The target is UPF0250 protein HMPREF1052_1112 from Pasteurellaceae, possibly a single domain of it.

Target sequence: MATEQDFEKLKEVMEFPAKMTFKVAGINREGLAADLVAVVQQYLKGDYTPRETKSSKGTYNSVSIDIVAENFDQVETLYKELAKVDGVKLVI

Starting nanobody, numbered sequentially along the chain: QVQLVETGGGLVQAGGSLRLSCAASGNTLGIYIMGWFRQAPGKQRELVAAIMFGSPPLYADSVKGRFTISRDNTKGSVYLQMNSLKPEDTAVYYCAARSIGGDGDSRLYWGRGTQVTVSS

Predicted starting complex, target first:
């Protein structure tokens, strides 16, 4: 029925380079945004200026990073690797 | 486990409109893309539209300008607005989602589908 083969058709219609924003929610700790940028830089060389927004109680931080992805594998890798950063709760 | 439930299918005359909804529930952490695929009788399943969180939507050439995919972050829902429907759009429409877990394995989820029938 449904297969990975059917889903792979998605990759055929994706157009790259593609502008996108990773929005990462995590605990509000020193160094969170810098650690996230370092992960992005490991896979996509460049300079990044993260945008940060704290929750109303200050317990969490939301960090947005704009990137230009060159292929779908970079996107999947970044979702995986950003989620591993200490203190991260969600990557959107 | 993620469950995907499609609603909004039905019978409509050519030129008409339908709005499909897909609700994701369960352990939705790590879902980064959701989309719609369709399968007509005797045909292979084909991509219709997809939305990757953080980027513009993607569309198959056959539906560009007629269909619009959108999402509601607060409700975990994805929608497909289908305008200017043609008999060729008749198919079962499936919602799909892909997640990547911290273990590196990607997981693919499909809904049961909803029938869309466009009469001439």
């Amino acid at each position: 029925m449904a297969t990975e083969q059917d889903f792979e058709k998605l990759k055929e219609v994706m157009e790259f380079p593609a502008k996108m924003t990773f929005k990462v929610a995590g605990i509000n700790r020193e160094g969170l945004a810098a650690d996230l940028v370092a992960v992005v830089q490991q896979y996509l060389k460049g300079d990044y200026t993260p945008r940060e927004t704290k929750s109303s109680k200050g317990t969490y931080n939301s960090v947005s990073i704009d990137i230009v992805a060159e292929n779908f594998d970079q996107v999947e890798t970044l979702y995986k690797e950003l989620a591993k950063v200490d203190g991260v709760k969600l990557v959107i | 486990q993620v469950q995907l439930v499609e609603t909004g299918g039905g019978l409509v005359q050519a030129g008409g409109s339908l709005r499909l909804s897909c609700a994701a529930s369960g352990n939705t952490l790590g879902i980064y893309i959701m989309g719609w695929f369709r399968q007509a009788p005797g045909k292979q399943r084909e991509l219709v539209a997809a939305i990757m969180f953080g980027s513009p939507p993607l569309y198959a050439d056959s539906v560009k300008g007629r269909f619009t995919i959108s999402r509601d972050n607060t409700k975990g829902s994805v929608y497909l607005q289908m305008n200017s429907l043609k008999p060729e759009d008749t198919a079962v429409y499936y919602c799909a989602a892909r997640s990547i877990g911290g273990d590196g394995d990607s997981r693919l989820y499909w809904g049961r589908g909803t029938q869309v029938t466009v009469s001439s």

Every structure and binding outcome here comes from computation rather than experiment.

What happens when the binder takes F to Y at position 53 (CDR2) and S to F at position 106 (CDR3)?

Result: The variant is a far better predicted binder and becomes the best design so far. S106 had no steady contact, whereas F106 lies against the target's helical E76, Y79 and K80, plausibly burying more surface. Y53 keeps target I92 and trades a backbone hydrogen bond to Y79 for contact with K23. Neither substitution is tested alone.

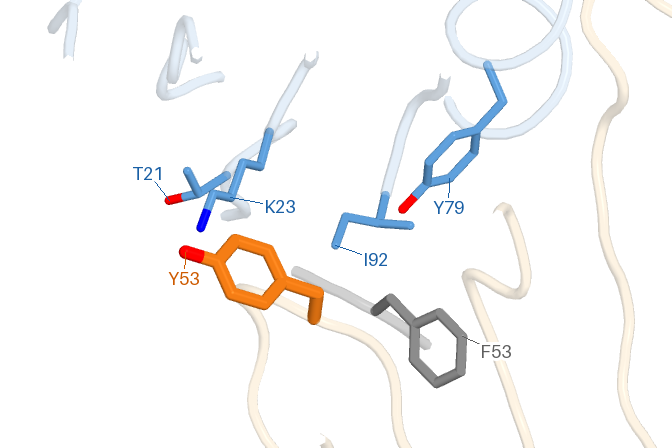
F to Y at position 53 near target K23, Y79 and I92, with the old side chain gray, the new one orange and target residues blue. The close-ups each come from a single predicted structure, whose polar contacts are dashed; a bond that most other predictions lack is treated as absent in the text.

What about G to P at position 54 and Y to M at position 59, both in CDR2?

Result: It ranks far worse and is dropped. G54 formed a backbone hydrogen bond with the target's strand residue T21. Proline, which has no amide hydrogen and restricts the backbone, only rests against M20 and T21, and may distort the loop. M59 loses the tyrosine's faint contact with target V13.

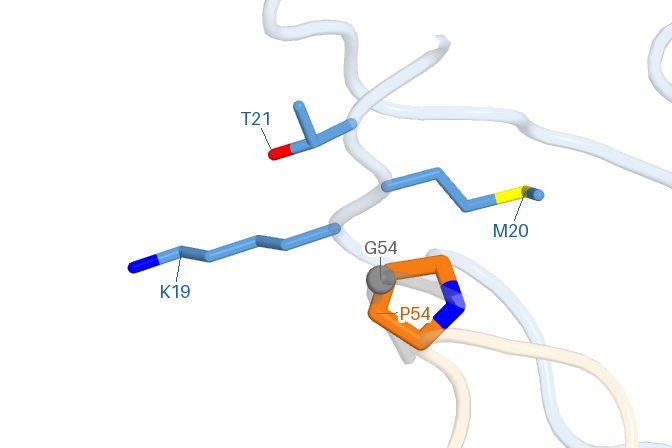
G to P at position 54, beside target K19, M20 and T21.

How do Y to F at position 32 (CDR1) and L to S at position 108 (CDR3) fare?

Result: They are predicted to stabilize the complex, and both are kept. F32 gives up a hydrogen bond to target E76 but stays against Y79 and I92. S108 still touches target F7 and replaces leucine's packing against E4 with hydrogen bonds, which may suit that acidic residue better.

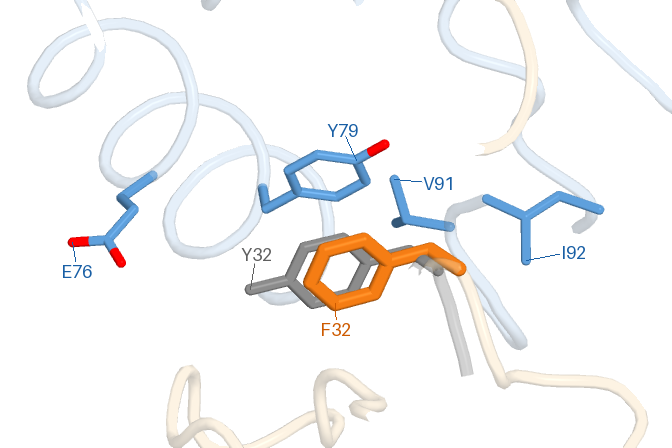
Y to F at position 32, with target E76, Y79 and I92.

What follows from F to L at position 32 and D to Y at position 103 (CDR3)?

Result: The variant is a much poorer predicted binder and is discarded. F32 had sat against target Y79 and I92, while D103 only grazed K84. The new complex cannot be modelled with confidence, so no contacts explain the drop.

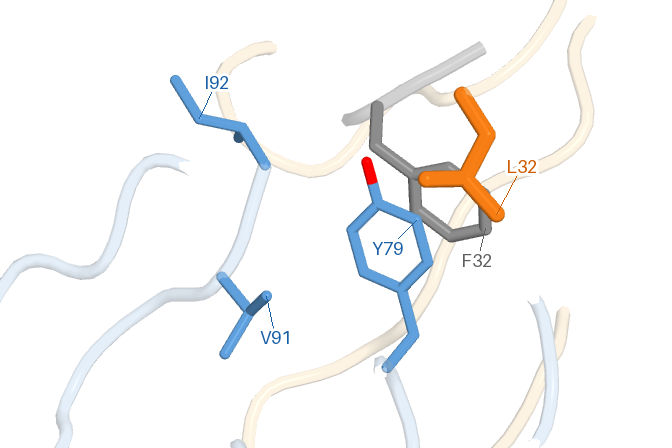
F to L at position 32, near target Y79, V91 and I92.

What is the effect of A to I at position 50 (CDR2) with G to Q at position 104 (CDR3)?

Result: The pair is expected to hurt greatly and is not kept. A50 lay at the edge of target L10, and the G104 backbone hydrogen-bonded to K80. Larger residues may not fit, but no reliable binding arrangement emerges to check this.

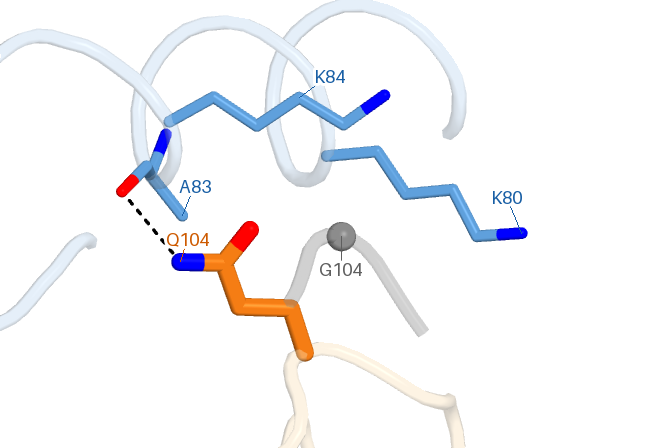
G to Q at position 104, near target K80, A83 and K84.

How does the binder respond to R to K at position 98 (CDR3) and F to Y at position 106?

Result: It ranks far worse, so both are rejected. R98 formed salt bridges with target E4 and E76; lysine, with its smaller charged group, holds only E4, though it still touches F7. Y106 retains target K80 but loses E76 and Y79, perhaps because its hydroxyl shifts the ring.

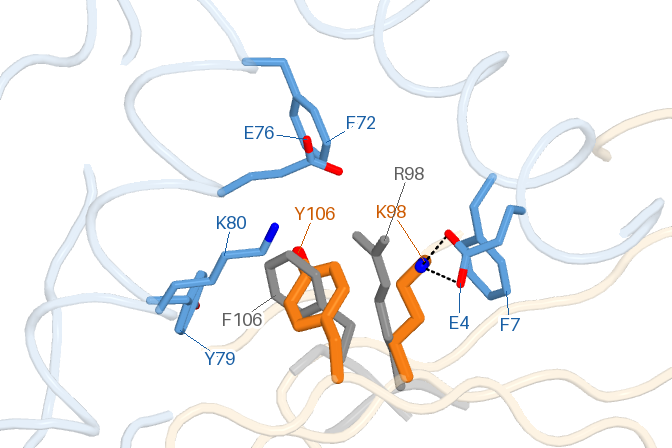
R to K at position 98 and F to Y at position 106, with target E4, F7, E76, Y79 and K80.

What if A to I at position 50 is paired with F to H at position 106?

Result: This is predicted to destabilize the complex severely, and the best design so far stands. Histidine is smaller and more polar than the ring that covered target E76, Y79 and K80, and isoleucine again adds bulk near L10. The placement is too uncertain to show which matters.

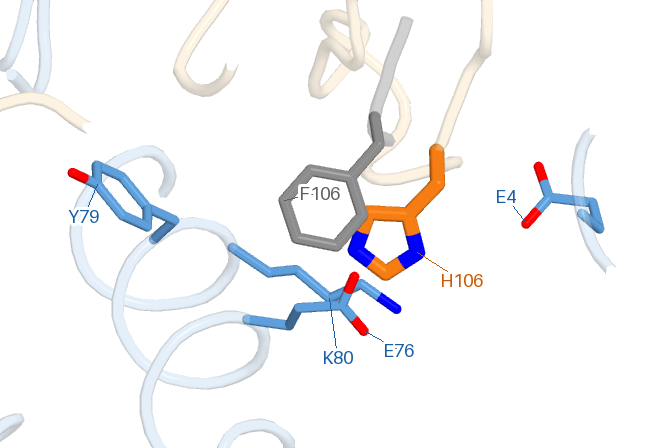
F to H at position 106, near target E76, Y79 and K80.

Where do Y to N at position 53 and S to L at position 108 lead?

Result: The variant is a far poorer predicted binder and is set aside. The short N53 touches target I92 but no longer reaches K23. L108 sits against target E4 and F7 without serine's hydrogen bonds, consistent with a preference for a small polar residue here.

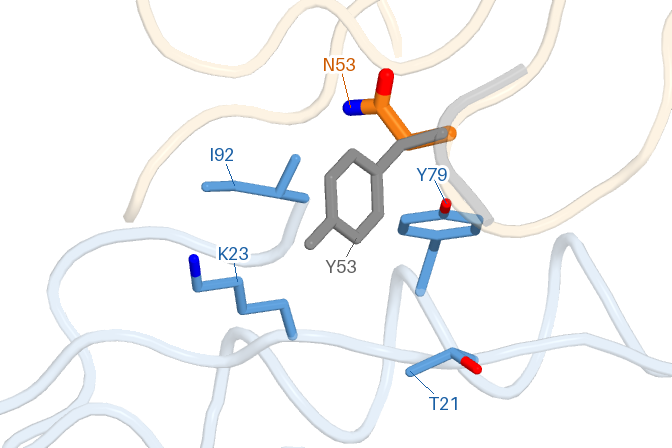
Y to N at position 53, with target K23, Y79 and I92.

What comes of M to F at position 52 (CDR2) and G to N at position 54?

Result: The variant ranks better and becomes the best design so far. M52 touched only target M14, while F52 spans M14, M20, V75 and Y79, a hydrophobic patch suited to a broad ring. That may outweigh two losses: N54 only brushes target T21 and K23, without glycine's backbone hydrogen bond, and binder Y53 leaves K23.

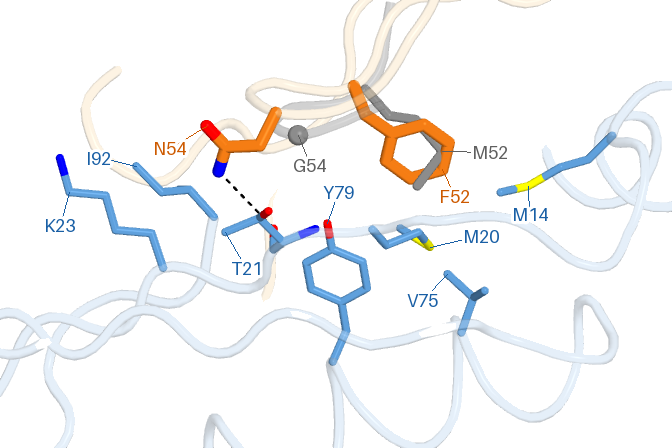
M to F at position 52 and G to N at position 54, with target M14, M20, T21, V75 and Y79.

How do I to L at position 33 (CDR1) and F to I at position 106 compare?

Result: They are expected to hurt considerably and are dropped. Position 33 switches its contact from target L10 to F7. I106 holds only target K80, losing E76 and Y79, which suggests that a branched side chain cannot cover the helix as phenylalanine does.

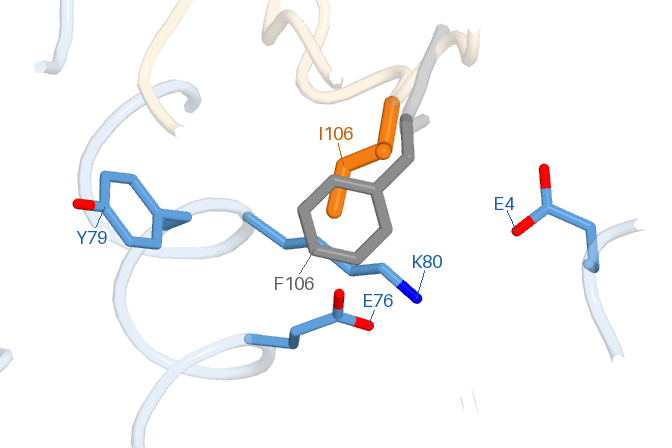
F to I at position 106, beside target E76, Y79 and K80.

What do G to E at position 30 (CDR1) and R to K at position 98 do?

Result: The variant is a poorer predicted binder and is not kept. E30 firms up glycine's light contact with target L90, but puts a charge beside a hydrophobic residue. K98 stays on target F7 and again lacks arginine's salt bridge to E76.

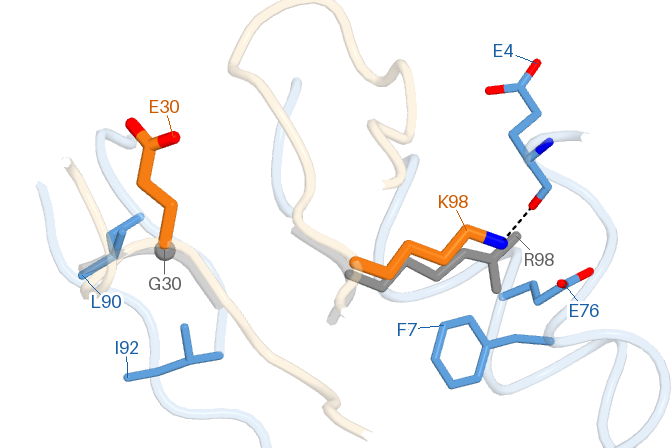
G to E at position 30 and R to K at position 98, with target F7, E76 and L90.

What about L to Y at position 58 (CDR2) with R to F at position 98?

Result: A large destabilization is predicted, and both are discarded. F98 touches target F7 but has no charge to pair with E76, and position 58 moves from target M14 to V13. The whole binder shifts, taking its F32 from target Y79 and I92 to M14, M20 and F72.

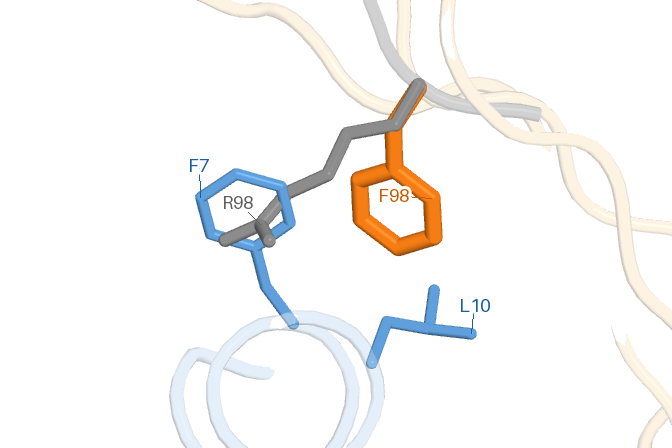
R to F at position 98 near target F7 and L10, with the old binder overlaid on the new pose.

What happens with S to G at position 55 (CDR2) and G to Y at position 102 (CDR3)?

Result: The ranking is essentially unchanged, and neither is adopted. Both positions stay at the rim: G55 skims target K19, and Y102, despite its size, only brushes A83, K84 and V88. Binder N54 gains a backbone hydrogen bond with target T21, to no evident net benefit.

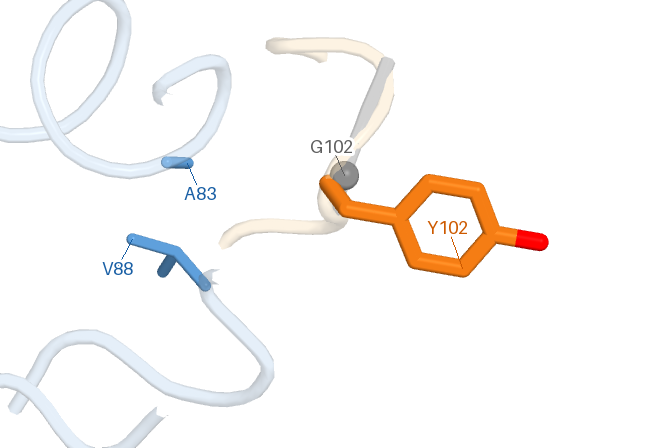
G to Y at position 102, near target A83 and V88.

How does the design take F to I at position 52 and I to V at position 100 (CDR3)?

Result: It ranks about the same, so the best design so far remains. I52 keeps only target M14, and the shorter V100 holds Y79 and A83 but loses K80 and V91. New contacts from binder I33, Y53 and L58 to target F7, K23 and V13, respectively, may compensate.

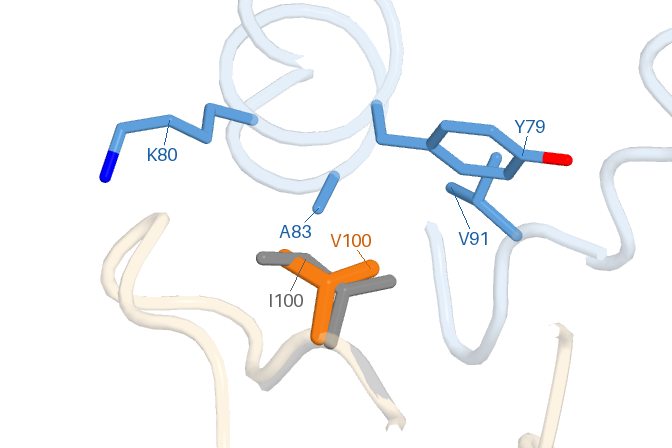
I to V at position 100, with target Y79, K80, A83 and V91.

What is predicted for F to I at position 32 and L to I at position 58?

Result: The variant ranks far worse and is rejected. I32 still touches target Y79 and I92, and I58 adds V13 to M14. Binder L47 and I100 lose target K9 and V91, but the contacts do little to explain so large a drop.

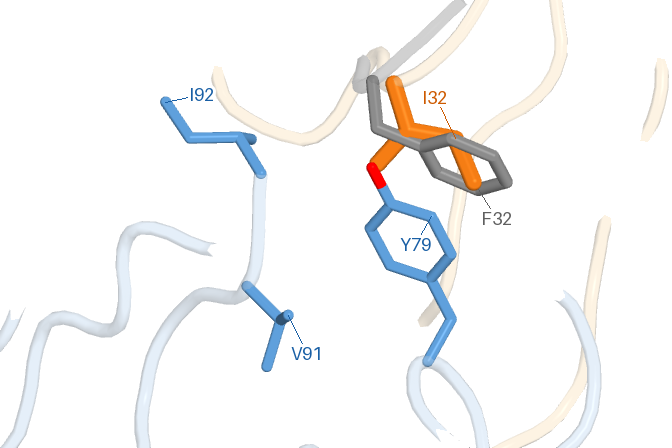
F to I at position 32, beside target Y79, V91 and I92.

What if I to V at position 100 comes with P to N at position 56 (CDR2)?

Result: The pair is expected to help, and both are kept. V100 again touches target Y79 and A83 while releasing K80 and V91, and the binder's G104 backbone regains a hydrogen bond to K80. P56 only grazed target K19 and N56 has no steady contact, so any contribution is probably indirect, perhaps through loop flexibility.

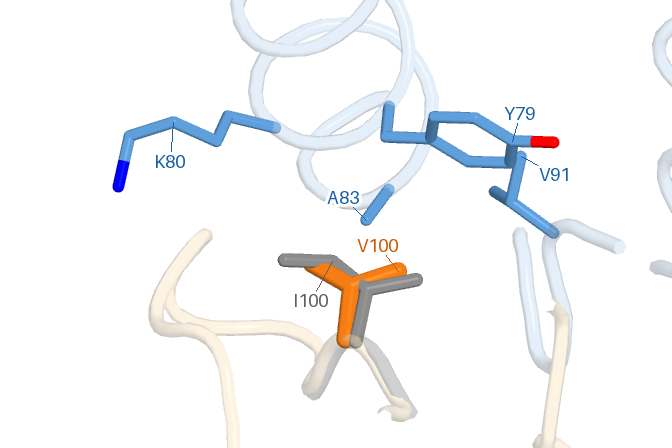
I to V at position 100, near target Y79, K80, A83 and V91.

How do A to F at position 97 (CDR3) and G to D at position 104 fare?

Result: This is a poorer predicted binder, and neither is retained. F97, like alanine, hardly reaches target F7. Despite its complementary charge, D104 only skirts target K80 and K84 and loses glycine's backbone hydrogen bond. Binder L29 also slips off target L90.

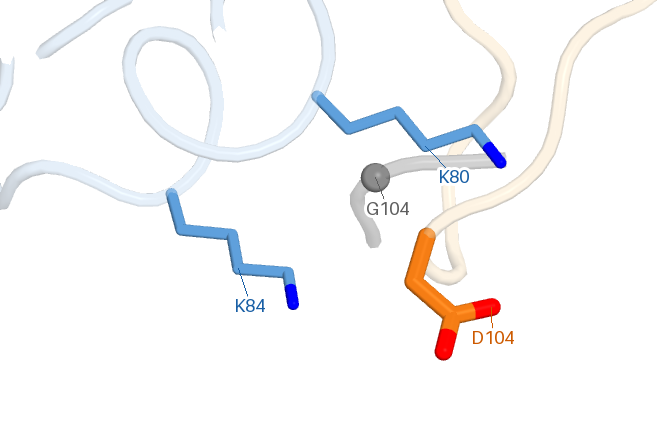
G to D at position 104, near target K80 and K84.

The best design overall, with a confidently modelled interface and far better predicted binding than the start, is: QVQLVETGGGLVQAGGSLRLSCAASGNTLGIFIMGWFRQAPGKQRELVAAIFYNSNPLYADSVKGRFTISRDNTKGSVYLQMNSLKPEDTAVYYCAARSVGGDGDFRSYWGRGTQVTVSS

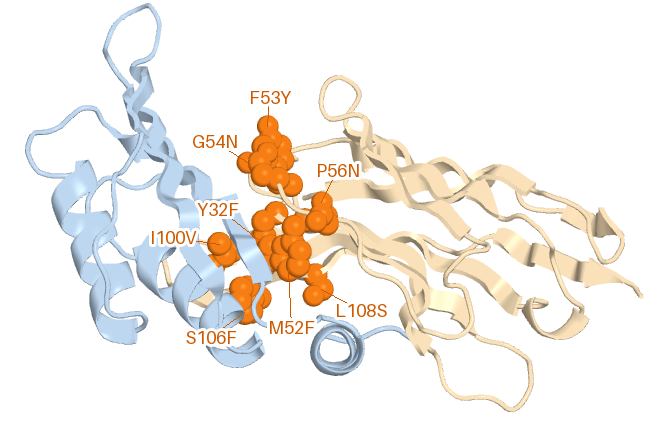
The final complex, with the target pale blue, the binder pale orange and side chains that differ from the start as orange spheres.

What does this target want from a binder?

The predictions favor hydrophobic cover around target Y79: phenylalanine at binder position 106 across E76, Y79 and K80, an aromatic ring at 32 against Y79 and I92, and valine or isoleucine at 100 by A83. Binder F52 fills the patch around target M14, M20 and V75, though a variant with isoleucine there ranks similarly, and Y53 rests on I92. Binder I33, F37 and L47 cover the target helix bearing F7 and L10, with L58 on nearby M14.

The favored polar partners are arginine at binder position 98 for target E76, serine at 108 for E4, and glycine at 104, whose backbone bonds to K80.

The predictions argue against replacing binder R98, F106, G104 or L58, and against aliphatic residues at 32, isoleucine at 50 and proline at 54. Because substitutions always come in pairs, each single-position preference remains an inference.